# Reading an antibody interface on a nitrogen fixation protein

The target was a nitrogen fixation protein from Pseudomonadota, possibly a single domain of it.

Target sequence: MKIGVTSQNLRTITGHASKARSFLMYEWTAEQAVQSVEPLELSMEMSIHAWDKRGDHPLLALDYLITGPCGKSFINQMKQYGVRVRTTDETDPLLAVQQLVAAVVPWAANPVRGA

The starting binder was an antibody Fv: VH: QVQLPESGPRLVKPSETLSLTCSVSGESISNALNLWTWIRQHPGKGLEWIGNIAASGSTNYSPSLKTRLTISIDTSKNQFYLRLNSATAADTAVYYCARFSYKPPTKDYPPELTSVWGQGTTVTVSS VL: DIVMTQSPLSLPVTPGEPASISCRSSQSLVPNDENTFLDWYLQKPGQSPQLLIYLVDNRASGVPDRFSGSGSGTYFTLKISRVEAEDVGVYYCMQYLKNLMTFGQGTKVEIK

The site combined strand residues such as W28 and Y64, a loop around D63, and the stretch from V104 through W107. Binder residues are prefixed HC (heavy chain) or LC (light chain) and numbered sequentially along each chain; unprefixed residues belong to the target.

All structures and binding outcomes here were predicted by modelling, not measured. Each variant was built on the best design so far, the baseline, and compared with it.

## 1. HC A32L/Y102D

HC A32 rested against A30, and HC Y102 lay on V105, P106 and W107. Due to these swaps, the predicted interaction was undermined, and the baseline stayed. The variant had no reliable pose, so its contacts were unknown. Placing a charge against a nonpolar patch may have been costly.

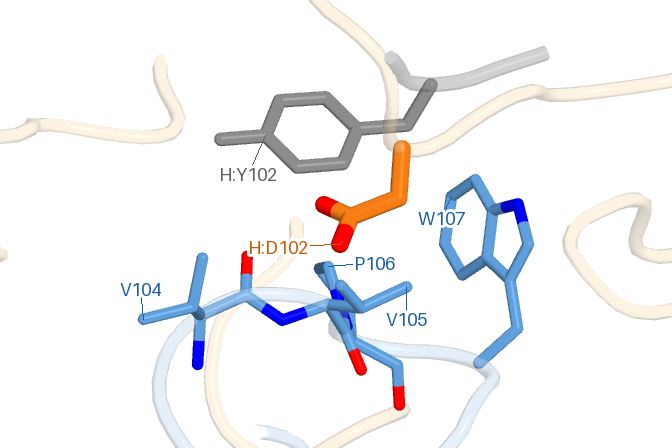
HC Y102D, overlaid on the earlier pose, beside V104 to W107, with the old side chain gray, the new orange and target residues blue. The close-ups each come from a single predicted structure, whose polar contacts are dashed; some don't hold up in repeat predictions, and the text doesn't count them.

## 2. HC A32L/F100L

HC A32 again started on A30, while HC F100 packed against W107. With this pair, predicted binding improved, and both swaps entered the baseline.

HC L32 reached W28 and A33 as well as A30, with which it formed a backbone-to-backbone hydrogen bond. HC L100 kept the W107 contact. The longer side chain at HC 32 probably filled space that alanine had left empty. Its presence here also made HC Y102D the likelier problem in variant 1.

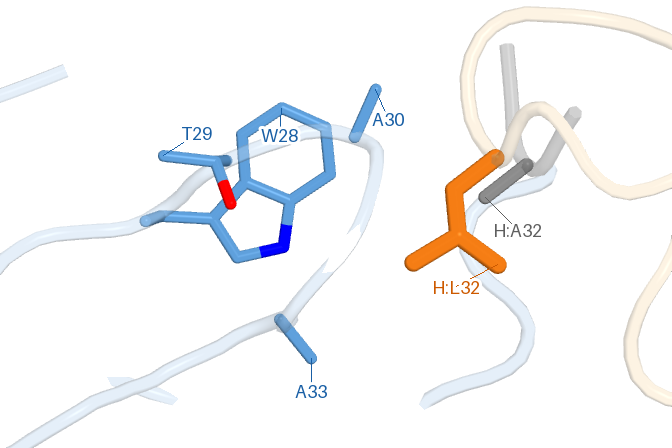
HC A32L with W28, T29, A30 and A33.

## 3. HC S56V/P105A

HC S56 only grazed A109, and HC P105 leaned on R84. Carrying these swaps, the binder was predicted to bind better, and it became the baseline.

HC V56 packed against A109, while the HC A105 backbone hydrogen-bonded to Y64. Removing proline frees a backbone NH, and valine adds nonpolar surface; either could have helped.

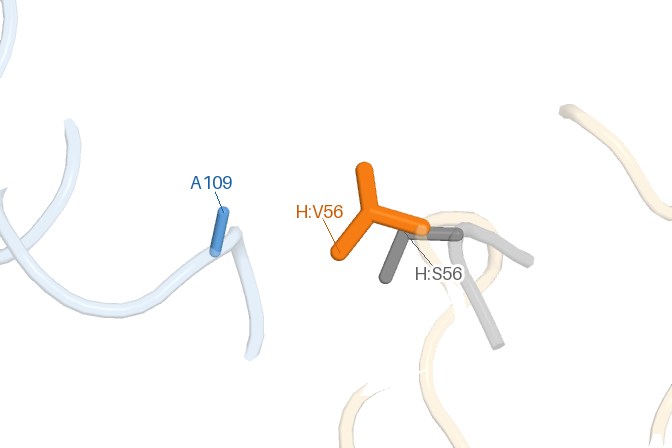
HC S56V beside A109.

## 4. HC A54R/Y102M

HC A54 lay at the edge of W107, and HC Y102 covered P106 and W107. Relative to the baseline, the pair weakened the modelled association and was dropped.

HC R54 packed on W107 and hydrogen-bonded to the W107 and A109 backbones, while HC M102 kept tyrosine's partners. However, HC L32 lost W28 and its backbone bond to A30. Accommodating arginine may have shifted the binder, costing more than the new bonds repaid.

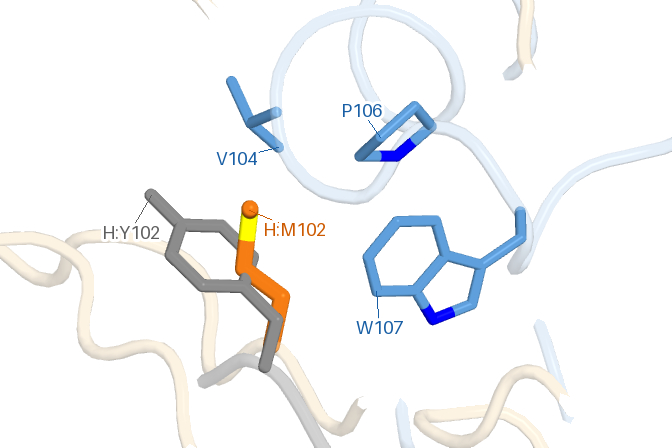
HC Y102M with V104, P106 and W107.

## 5. HC L100Y/P104L

HC L100 touched W107, and HC P104 sat on V104 and V105. Due to these swaps, the computed interaction suffered, so neither was kept.

HC Y100 still met W107, and HC L104 added M1 and W28, but HC Y102 lost P106 and HC T106 lost D63. Extra bulk, or the loss of proline's rigidity, may have disturbed the loop.

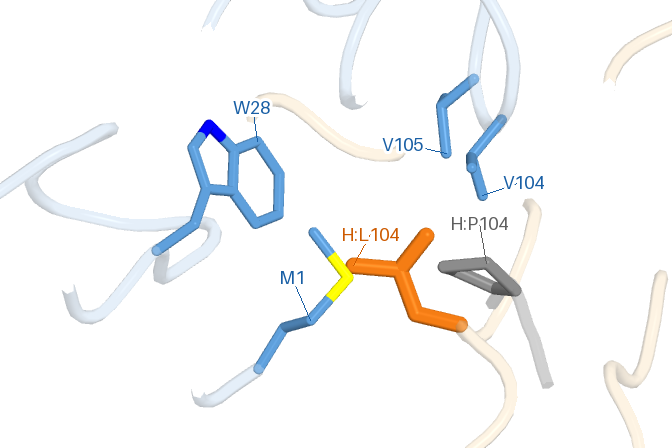
HC P104L among M1, W28, V104 and V105.

## 6. HC A54G/LC F37V

HC A54 made only glancing contact with W107, whereas LC F37 packed against both P106 and W107. With these swaps, predicted binding weakened sharply, and the baseline stood.

No dependable pose emerged. Both side chains shrank, which plausibly removed support around P106 and W107.

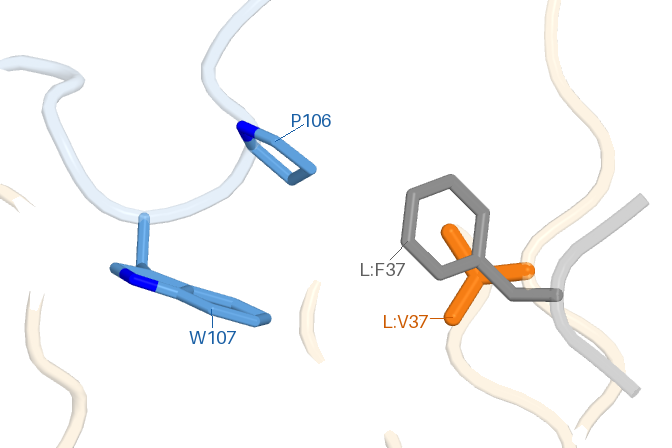
LC F37V beside P106 and W107.

## 7. HC Y102L/LC F37W

HC Y102 and LC F37 each contacted P106 and W107. Carrying both swaps, the binder was improved in predicted binding and replaced the baseline.

HC L102 now packed on W107 and LC W37 on P106, while HC L33 gained V105 and HC K107 packed against D63. Proline stacks well on an indole ring, and the smaller leucine may have made room for it, though neither swap was tested alone.

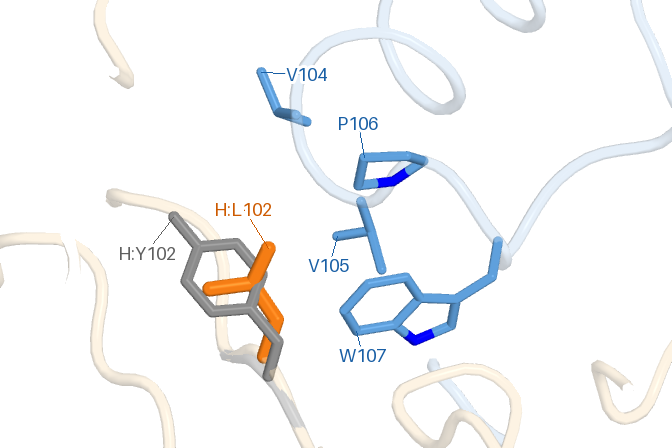
HC Y102L with V104, V105, P106 and W107.

## 8. HC L32A/V56S

These swaps restored starting residues. HC L32 spanned W28, A30 and A33, and HC V56 brushed the stretch from W107 to N110. Relative to the baseline, the pair greatly weakened the predicted association and was discarded.

HC A32 kept only its packing on A30, and HC S56 just skimmed A109. The bond from HC A105 to Y64 also vanished. Thinner nonpolar packing probably loosened the wider interface.

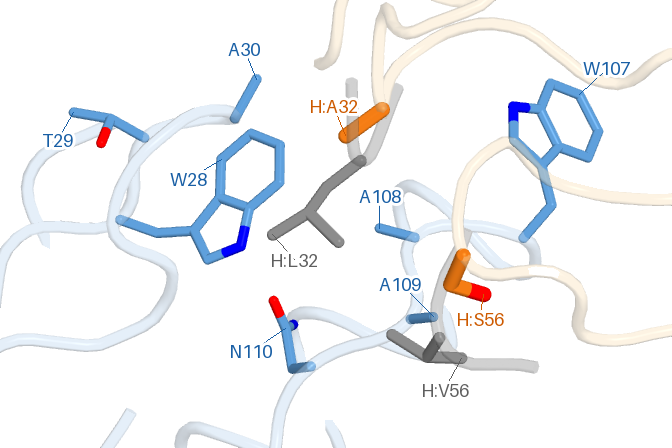
HC L32A/V56S with W28 to A30 and W107 to N110.

## 9. LC N32Q/D33K

LC N32 had no stable partner. LC D33, originally paired with R86, by now touched only A103. Due to these swaps, the modelled interaction was severely undermined, and the baseline remained.

LC Q32 found no lasting contact and LC K33 still touched A103, while HC K107 lost its packing on D63. The contacts did little to explain so large a loss.

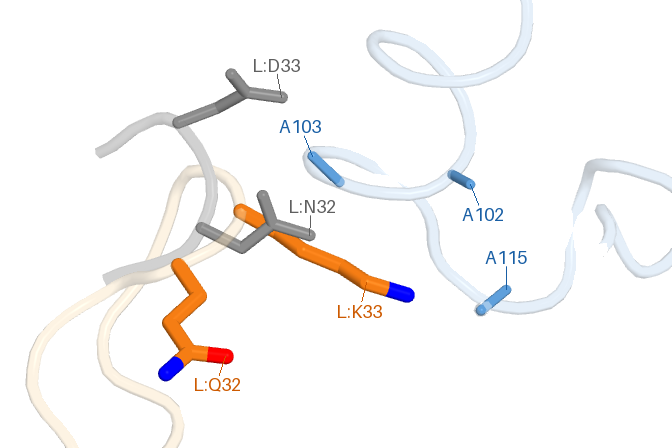
LC N32Q/D33K near A102, A103 and A115, with the old binder overlaid on the new pose.

## 10. HC L102V/T106S

HC L102 packed on W107. HC T106 rested on D63 and hydrogen-bonded to R84 through its own backbone. With these swaps, predicted binding fell steeply, and neither was retained.

HC V102 touched V105 and W107, and HC S106 kept the R84 bond but lost D63. HC K107 also lost packing on D63, and HC A105 its bond to Y64. Trimming both side chains may have unseated this loop.

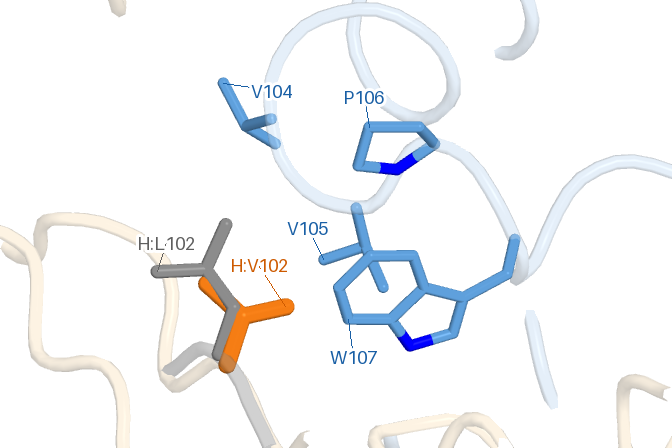
HC L102V with V104, V105, P106 and W107.

## 11. HC L32I/LC D33E

HC L32 held W28, A30 and A33, and LC D33 touched A103. Carrying these swaps, the binder was heavily impaired in predicted binding, so the baseline stayed.

HC I32 met A30 and A108 but lost W28, A33 and the backbone bond. LC E33 had no persistent contact. Isoleucine matches leucine in size but branches nearer the backbone, so shape may have mattered, although the LC swap could share the blame.

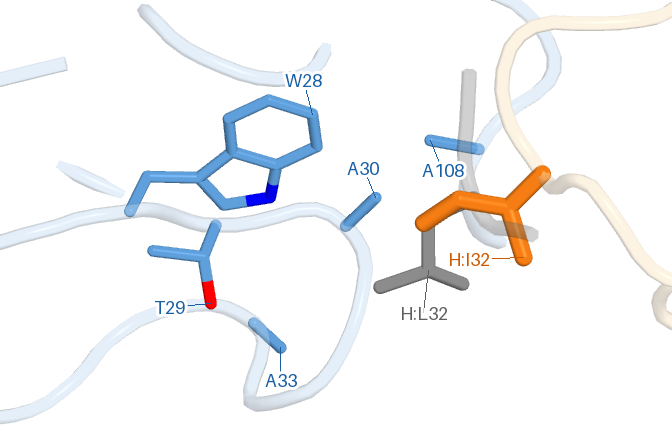
HC L32I with W28, A30, A33 and A108.

## 12. HC L35V/A105W

HC L35 packed on W107, while HC A105 touched R84 and bonded to Y64 through its backbone. Relative to the baseline, the pair strengthened the predicted association, and both swaps were carried forward.

HC V35 stayed on W107. HC W105 gave up the hydrogen bond but spread across D63, Y64 and R84, and HC K107 gained a bond to the L62 backbone. A broad indole suits aromatic and arginine neighbours, which probably contributed.

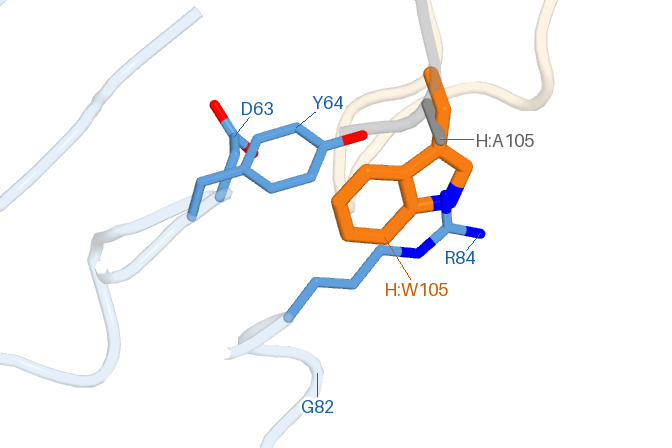
HC A105W with D63, Y64, G82 and R84.

## 13. HC V35I/W105H

HC V35 contacted W107, and HC W105 covered D63, Y64 and R84. Due to these swaps, the computed interaction was badly undermined, and the variant was set aside.

HC I35 still touched W107. HC H105 packed on and hydrogen-bonded with Y64 and R84 but missed D63, and HC K107 lost its L62 bond. The polar bonds may not have replaced the larger ring's coverage, or isoleucine may have crowded W107.

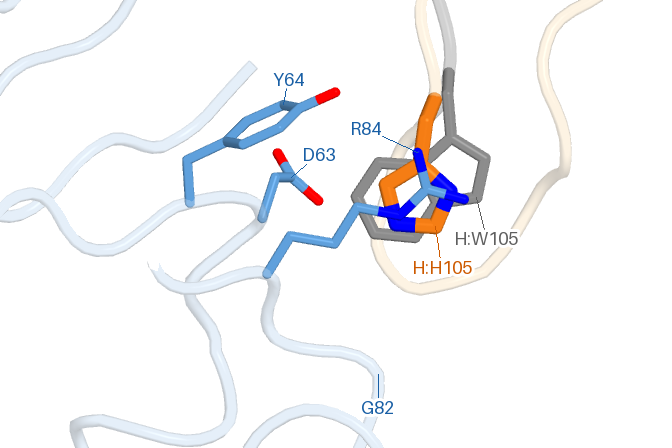
HC W105H with D63, Y64, G82 and R84.

## 14. HC L32V/V56A

HC L32 lay against W28, A30 and A33, and HC V56 now packed on N110 and P111. With these swaps, predicted binding weakened, leaving the baseline in place.

HC V32 retained only packing on A30, HC A56 had no steady partner, and HC A54 lost contact with W107. Both replacements were probably too short.

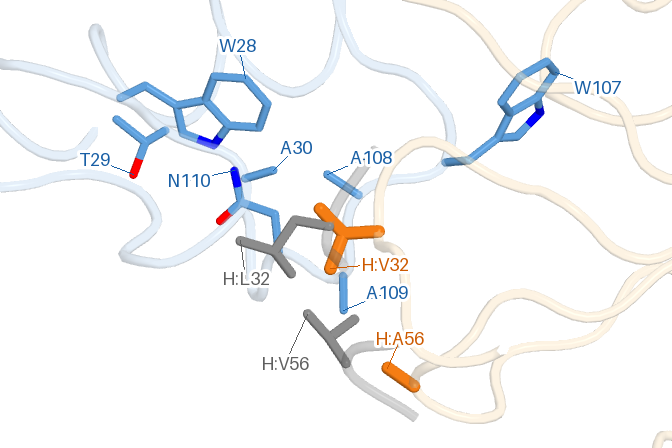
HC L32V/V56A with W28 to A30 and W107 to N110.

## 15. HC L32D/G57A

HC L32 had the same partners as before, and HC G57 lightly touched V112. Carrying this pair, the binder was predicted to bind far more weakly, and the baseline held.

HC D32 kept only packing on A30, and HC A57 made no stable contact. HC A54 and LC N99 both lost W107. Aspartate branches like leucine, but its charge probably suited this nonpolar patch poorly.

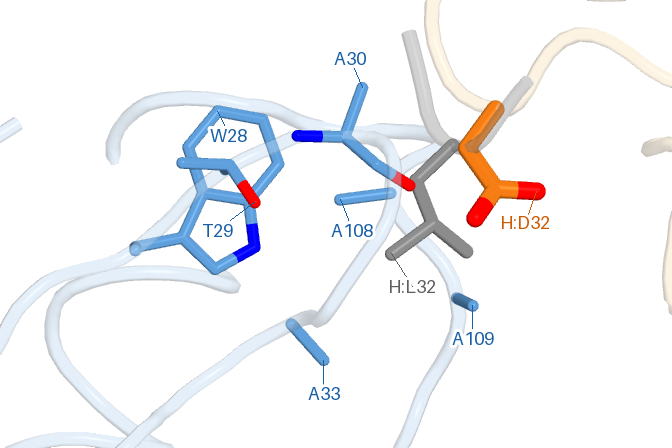
HC L32D with W28, A30, A33, A108 and A109.

## The resulting design

Variant 12 was the best overall, with a confidently modelled interface and predicted binding far better than the start. It carried HC A32L/L35V/S56V/F100L/Y102L/P105W and LC F37W.

Final sequence: VH: QVQLPESGPRLVKPSETLSLTCSVSGESISNLLNVWTWIRQHPGKGLEWIGNIAAVGSTNYSPSLKTRLTISIDTSKNQFYLRLNSATAADTAVYYCARLSLKPWTKDYPPELTSVWGQGTTVTVSS VL: DIVMTQSPLSLPVTPGEPASISCRSSQSLVPNDENTWLDWYLQKPGQSPQLLIYLVDNRASGVPDRFSGSGSGTYFTLKISRVEAEDVGVYYCMQYLKNLMTFGQGTKVEIK

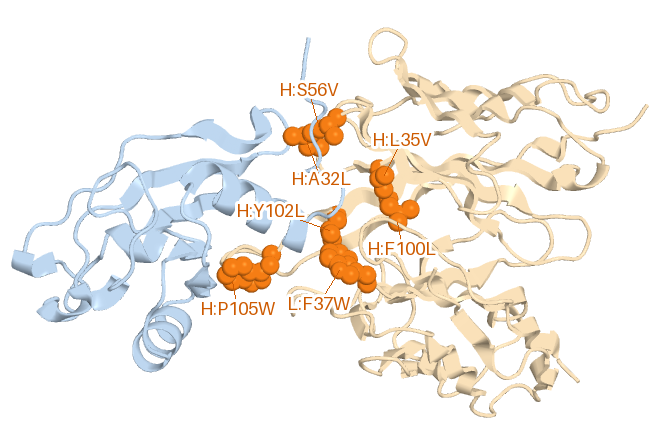
The final complex, with the target pale blue, the binder pale orange and side chains that differ from the start as orange spheres.

## What this target wants

The predictions favored a largely nonpolar enclosure for W107, formed by HC V35, A54, L100 and L102 with LC Y96 and N99. Beside it, they favored tryptophan at LC 37 over P106, proline at HC 104 on V104 and V105, and valine at HC 56 against N110 and P111.

On the flanks, they favored leucine at HC 32, reaching W28, A30 and A33, and tryptophan at HC 105, covering D63, Y64 and R84. Polar anchors came from HC K107, bonded to the L60, L62 and Y81 backbones, and from LC E34, salt-bridged to R86, though neither was varied.

Because swaps came in pairs, individual preferences remained inferences. The predictions argued against aspartate at HC 32 or 102, shorter or beta-branched replacements for either leucine, smaller residues at HC 56 or LC 37, and lysine at LC 33. They also disfavored added bulk at HC 54, 100 or 104, where new contacts came with losses elsewhere.